The target is a RelE/ParE family toxin from a type II toxin-antitoxin system of Cyclobacterium. The site spans several strands, an acidic loop, the start of a helix and residues near both ends of the chain.

Target sequence: MSYKVIPTPNFKKLAKKLAKKYPSLKTDLQYLIETLVENPASGTPLGHNLYKIRMKISSKNRGKSGGARVITFLVTDDQEVYLLHIYDKSQLENLTKDQLVDLLKNAGL

The starting binder is an antibody Fv: VH: EVQLVESGGGLVKPGGSLKLSCAASGFTVGDRNMSWVRQTPEKRLEWVATIKAKSDETYYPDSVKGRFTISRDNAKNSLYLQMSSLRSEDTAMYYCARGRKAKIHGFGMAYWGQGTSVTVSS VL: EIVLTQSPALMAASPGEKVTITCSVSLSIDDYKFFWYQQKSETSPKPWIYGSDILTSGVPVRFSGSGSGTSYSLTISSMEAEDAATYYCQQGYKFPLTFGGGTKLEIK

Computed backbone of the complex, before any changes:
Amino acid sequence: MSYKVIPTPNFKKLAKKLAKKYPSLKTDLQYLIETLVENPASGTPLGHNLYKIRMKISSKNRGKSGGARVITFLVTDDQEVYLLHIYDKSQLENLTKDQLVDLLKNAGL
Amino acid sequence: EVQLVESGGGLVKPGGSLKLSCAASGFTVGDRNMSWVRQTPEKRLEWVATIKAKSDETYYPDSVKGRFTISRDNAKNSLYLQMSSLRSEDTAMYYCARGRKAKIHGFGMAYWGQGTSVTVSS
Amino acid sequence: EIVLTQSPALMAASPGEKVTITCSVSLSIDDYKFFWYQQKSETSPKPWIYGSDILTSGVPVRFSGSGSGTSYSLTISSMEAEDAATYYCQQGYKFPLTFGGGTKLEIK
Repeated sequence: MSYKVIPTPNFKKLAKKLAKKYPSLKTDLQYLIETLVENPASGTPLGHNLYKIRMKISSKNRGKSGGARVITFLVTDDQEVYLLHIYDKSQLENLTKDQLVDLLKNAGL
Repeated sequence: EVQLVESGGGLVKPGGSLKLSCAASGFTVGDRNMSWVRQTPEKRLEWVATIKAKSDETYYPDSVKGRFTISRDNAKNSLYLQMSSLRSEDTAMYYCARGRKAKIHGFGMAYWGQGTSVTVSS
Repeated sequence: EIVLTQSPALMAASPGEKVTITCSVSLSIDDYKFFWYQQKSETSPKPWIYGSDILTSGVPVRFSGSGSGTSYSLTISSMEAEDAATYYCQQGYKFPLTFGGGTKLEIK
């Protein structure tokens, strides 16, 4: 059963900023979205239905290294995956549990 | 798998009372925003009541406030609408509706029952 | 109170025609909290589009939703006979919750 992939306002803002730096980002995101439609629990589970998924940035370098991280929130009851946050891997290693809780709260999730 | 089944409608005289029920299955009724929406003979959709997820906060339009009470019973997984001081303009098909879990969508109606008919007539 | 005004109230379209139904909202709302419903005769309303542009499961891809703020639309790229129905918009942004008056769409 296919899931709906729904970006939050914060995700849209961050993705737009990152797209100015990396021209391929729109295409790279479309690939991630297509993957999530069929496999909504992709990536590393962070607890509380949150996941961290790696996404390559084609205009940055080859392969998965040096790409982006996307934080998702899975709502299995409604067959929805929310895109909460996106960041360049080179800038940040991990989000804290408190930061993840804040992301959910600010997204209205 | 989500199902909402309304019952308790019927013919009632002005000033009378009715209690509508909505049996829910496939989810826990206390975990979702739940609403009653009615459709008049003119086919207008009118919101009637909402009870918020995981709370007892309730909301009503001025047209029914003080006459209608929404409630739920989590043990029976059921939603209710107690109607009193009924008027002819309350004649409608009454629907039970469930919201989505994510608060970003507010108070939309993601699932609807089949409805139960209420006729208020002398 | 937020008033939703649908236009047109009634229309007909031939198979294959593009159909656009509009819903005007009396003040700006969050498009994540804007909804469309389809209702056929003698049935309950069906969720059709939520969050202004997300198709409910099972809705044909010829349907689309768009808009933000005070102006929203539902589009059928190529009318089919099964699309004949009444369409209602709804705001779930602020109490009291309100619906549009409906657009009855008929097949020619």

HC and LC mark the binder's heavy and light chains, each numbered sequentially. All structures and binding effects here are computed, not measured. Each trial changes the baseline, the best design so far.

## Trial 1: LC I54→Y

What happens when tyrosine replaces LC I54, which rests against target K4 and I6 from CDR-L2?

The change is predicted to weaken binding. Tyrosine keeps the I6 contact but loses K4, and the backbone hydrogen bond between HC I104 and target G108 disappears. The ring may fit this strand less well than a compact side chain.

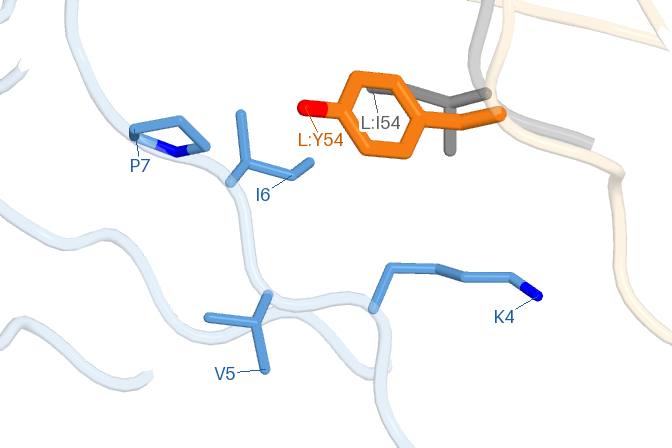
LC I54→Y beside target K4, V5, I6 and P7, with the old side chain gray, the new one orange and target residues blue. These views use one predicted model apiece and draw its polar contacts as dashes; the discussion ignores those that don't recur across predictions.

## Trial 2: LC Y50→N

Framework residue LC Y50 lies against target I6 and E80 and hydrogen-bonds to E80. How does asparagine compare?

Predicted binding is much weaker. Asparagine only grazes I6, probably being too short to span both residues. CDR-H3 gains some packing, but apparently too little to compensate.

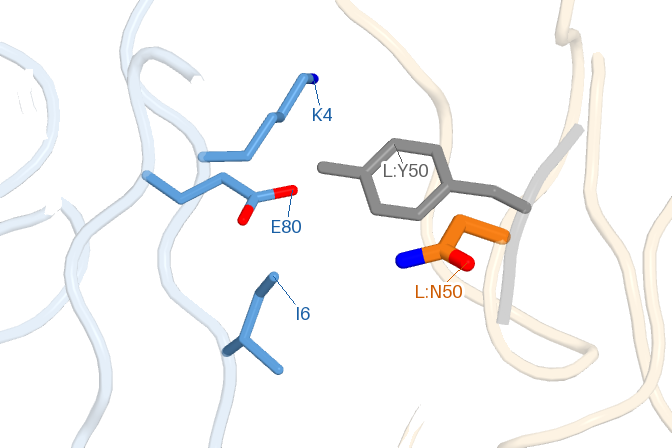
LC Y50→N with target K4, I6 and E80.

## Trial 3: HC R100→G

In CDR-H3, HC R100 forms a salt bridge with target E80. What follows from changing it to glycine?

The design is expected to be a far weaker binder. Glycine merely brushes target D78, and the missing charge pair is the likely cause.

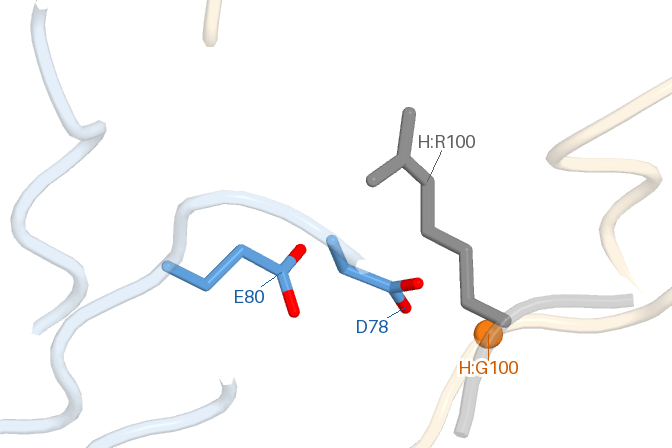
HC R100→G with target D78 and E80.

## Trial 4: LC S57→Y

LC S57 in CDR-L2 makes only glancing contact with target K4 and Q79. What does tyrosine do here?

It is predicted to strengthen binding, and this design becomes the baseline. The ring settles against target M1, suggesting that it reaches surface that serine leaves uncovered.

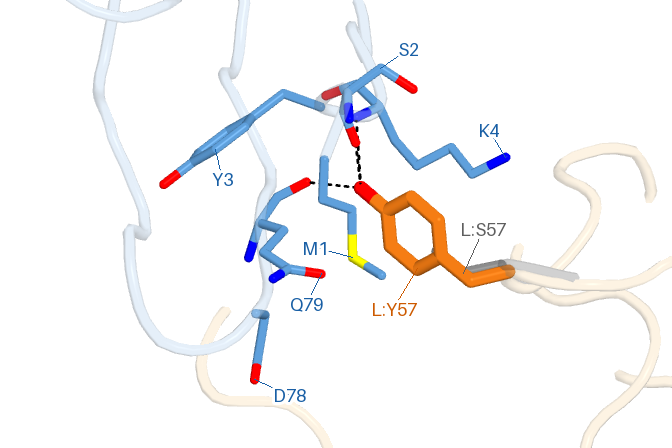
LC S57→Y with target M1 through K4, D78 and Q79.

## Trial 5: HC R100→H

How does histidine fare in place of HC R100, the salt-bridge partner of target E80?

This variant is predicted to bind much more weakly. Histidine scarcely reaches E80, and HC K101 and I104 lose their backbone bonds to target D78 and G108. Shorter and mostly uncharged, it probably cannot supply arginine's ionic attraction.

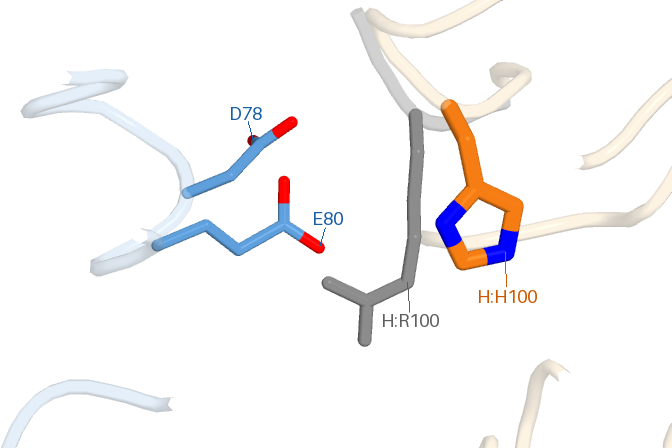
HC R100→H with target D78 and E80.

## Trial 6: LC Y32→L

LC Y32 in CDR-L1 sits on target P9 and hydrogen-bonds to K12 and the P7 backbone. What if it becomes leucine?

The change is expected to hurt badly. Leucine still meets P9 but has no hydroxyl for hydrogen bonding, so hydrophobic contact alone seems insufficient.

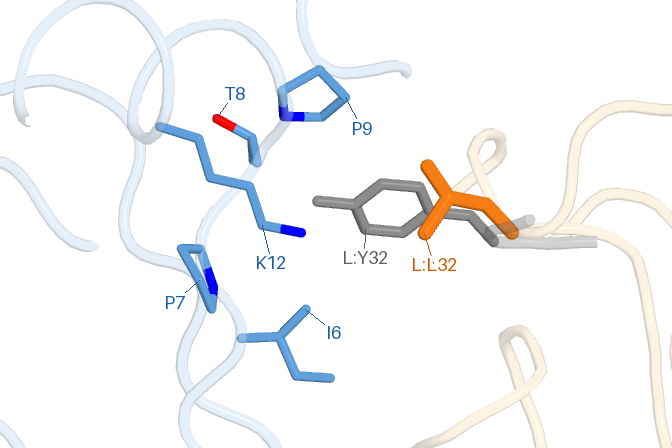
LC Y32→L with target I6 through P9 and K12.

## Trial 7: HC A102→P

HC A102 in CDR-H3 nestles against target Y82. What is the effect of proline?

Predicted binding is weaker. Proline keeps Y82 and adds target L109, but HC K101 loses its hold on target V75 and D78, and HC I104 its bond to G108. Proline's rigid backbone may reshape the loop at a cost that new contacts do not repay.

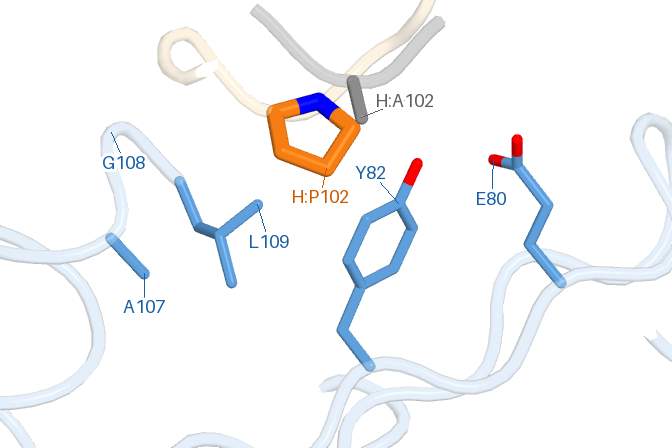
HC A102→P with target E80, Y82 and A107 through L109.

## Trial 8: LC T56→S

LC T56 in CDR-L2 only skims target K4. What comes of changing it to serine?

Predicted binding is about the same, and the baseline keeps threonine. Serine touches K4 just as lightly, so the methyl group appears to contribute little.

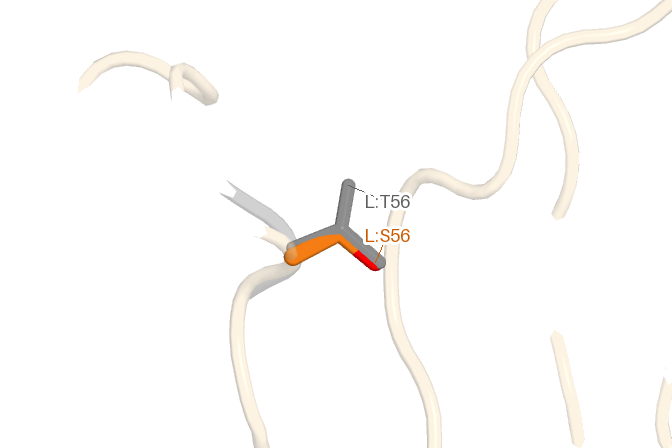
LC T56→S, with no target residue near enough to draw.

## Trial 9: LC L55→D

The backbone of LC L55 in CDR-L2 hydrogen-bonds to target K4. How does the design respond to aspartate?

It is predicted to bind far more weakly. The bond disappears, leaving faint contact with target V5. Leucine's side chain may help position the backbone in a way that aspartate's does not.

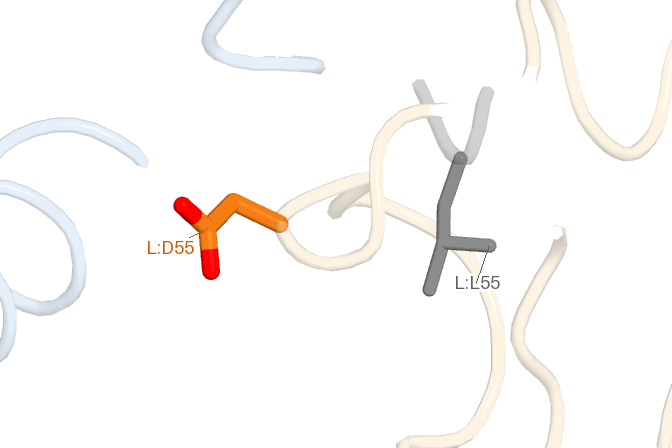
LC L55→D, with the old binder overlaid on the new pose and no target residue near enough to draw.

## Trial 10: HC K103→S

HC K103 in CDR-H3 lies against target G108, their backbones hydrogen-bonded. What happens with serine?

The change is expected to hurt. Serine keeps these interactions, so its own contacts do not explain the result. Neighboring HC I104 loses its bond to G108, which may contribute.

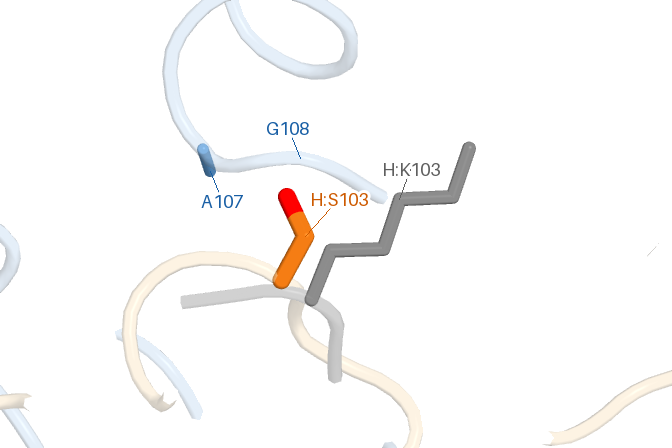
HC K103→S with target A107 and G108.

## Trial 11: LC Y32→K

What if lysine replaces LC Y32, which engages target P7, P9 and K12?

This is predicted to weaken binding greatly. Tyrosine's contacts vanish, and a positive charge now sits near K12. Repulsion probably adds to the damage, though the leucine result suggests that losing tyrosine is costly in itself.

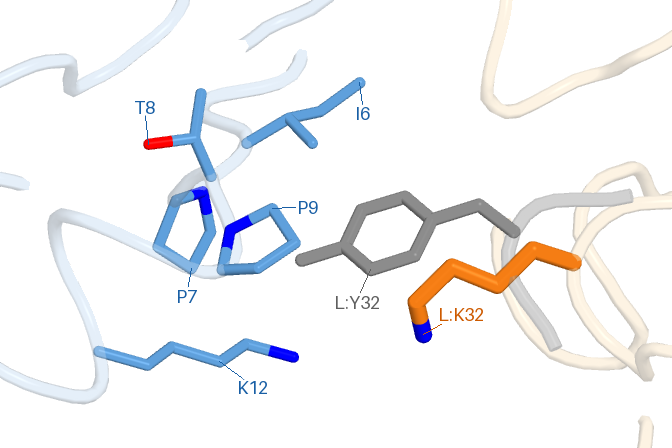
LC Y32→K with target I6 through P9 and K12.

## Trial 12: HC K103→N

How does asparagine compare with HC K103, which touches target G108 and bonds to its backbone?

The variant is expected to be a weaker binder. Asparagine stays against G108, but neither it nor HC I104 makes the backbone bond. Together with the serine result, this hints that lysine supports the loop's alignment.

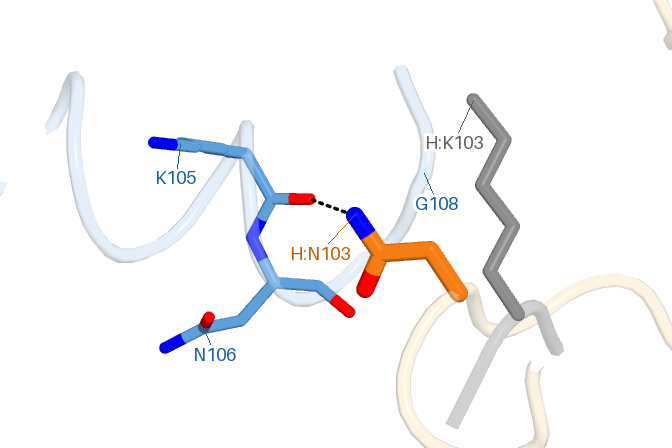
HC K103→N with target K105, N106 and G108.

## Trial 13: LC I54→N

LC I54 covers target K4 and I6. What does asparagine do in its place?

Predicted binding is far weaker. Asparagine hardly meets either residue, and the HC I104 bond to target G108 is again lost. A small polar group likely suits neither I6 nor the hydrocarbon stem of K4.

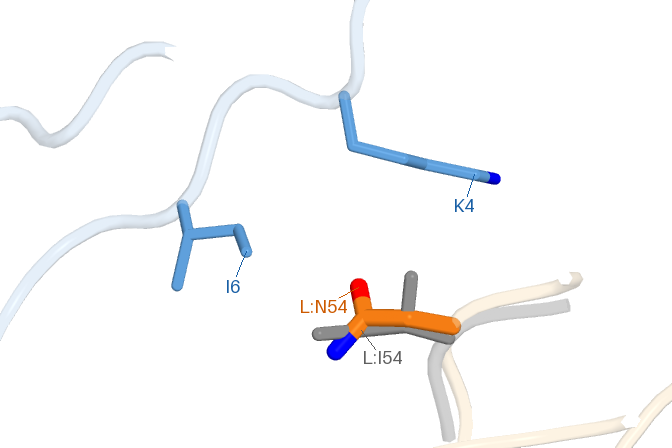
LC I54→N with target K4 and I6.

## Trial 14: LC L55→F

What follows when LC L55, backbone-bonded to target K4, becomes phenylalanine?

The change is predicted to weaken binding sharply. The binder shifts, the bond breaks and phenylalanine only brushes target V5. HC I104 also loses its contacts with target Y82 and G108. The ring may be too bulky for the original arrangement.

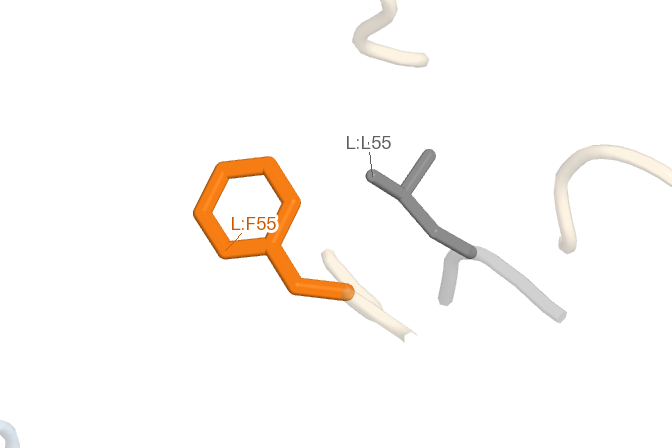
LC L55→F, with the old binder overlaid on the new pose and no target residue near enough to draw.

## Trial 15: LC L55→K

How does lysine fare at LC L55, the position whose backbone bonds to target K4?

The design is predicted to bind more weakly, though the loss is smaller than with aspartate or phenylalanine. The bond survives, perhaps limiting the harm, and the contacts leave the remaining decline unexplained.

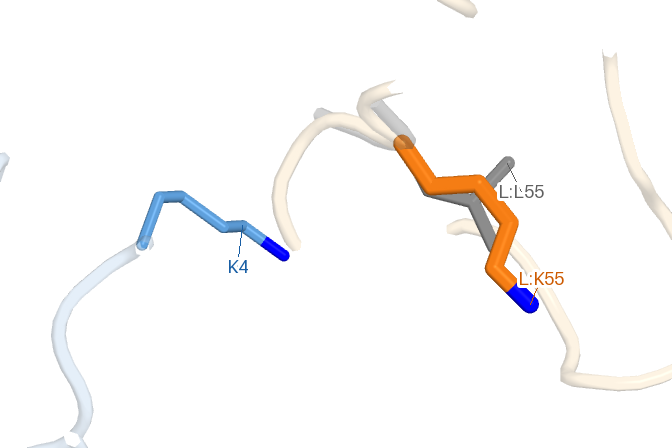
LC L55→K with target K4.

## Trial 16: HC R32→K

In the baseline, HC R32 of CDR-H1 forms a salt bridge with target D78. What is the effect of lysine?

This design is predicted to bind more tightly and becomes the baseline. Lysine lies against target D77 and pairs with its charge instead, while HC R100 and K101 gain packing against D78 and D77, respectively. The slimmer cation may let the acidic loop sit more snugly.

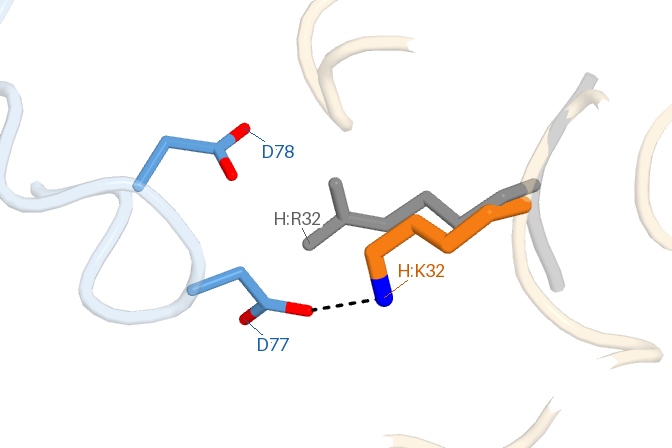
HC R32→K with target D77 and D78.

## The resulting design

The best design carries LC S57→Y/HC R32→K. It is expected to be a stronger binder than the start, and its interface is modelled with confidence. In this model, LC Y57 lies against target S2, K4 and Q79 and hydrogen-bonds to their backbones, in place of its earlier M1 contact.

Final sequence: VH: EVQLVESGGGLVKPGGSLKLSCAASGFTVGDKNMSWVRQTPEKRLEWVATIKAKSDETYYPDSVKGRFTISRDNAKNSLYLQMSSLRSEDTAMYYCARGRKAKIHGFGMAYWGQGTSVTVSS VL: EIVLTQSPALMAASPGEKVTITCSVSLSIDDYKFFWYQQKSETSPKPWIYGSDILTYGVPVRFSGSGSGTSYSLTISSMEAEDAATYYCQQGYKFPLTFGGGTKLEIK

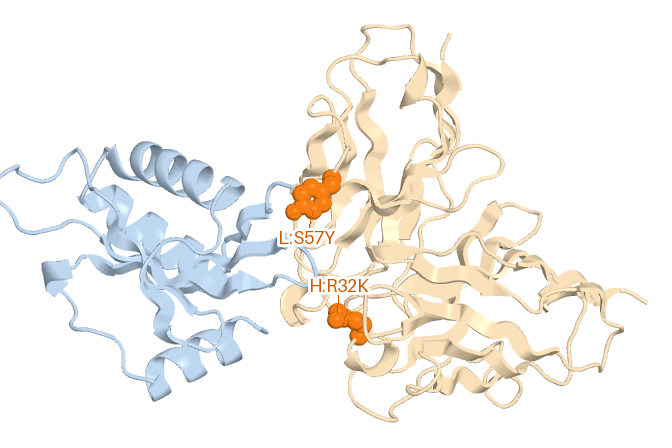
The whole final complex, with the target pale blue, the binder pale orange and the changed side chains as orange spheres.

## What does this target want from a binder?

The predictions favor positive side chains facing target D77, D78 and E80: lysine at HC 32 and arginine at HC 100, alongside the untested HC R98 and K101. They favor tyrosine at LC 32, 50 and 57, where it combines packing with hydrogen bonding. Along the target strand bearing K4 and I6, they prefer the aliphatic LC I54 and L55, while LC 56 accepts threonine or serine.

Near the target's C-terminus, the models prefer alanine at HC 102 and lysine at HC 103. The backbone bond from HC I104 to target G108 disappears in most designs with weaker predicted binding, even after changes on the other chain, so it may signal a good fit as much as cause one.

The predictions argue against shortening or neutralizing HC R100, giving up the interface tyrosines, placing positive charge beside target K12, putting proline at HC 102, or using aromatic or polar residues at LC 54 and 55.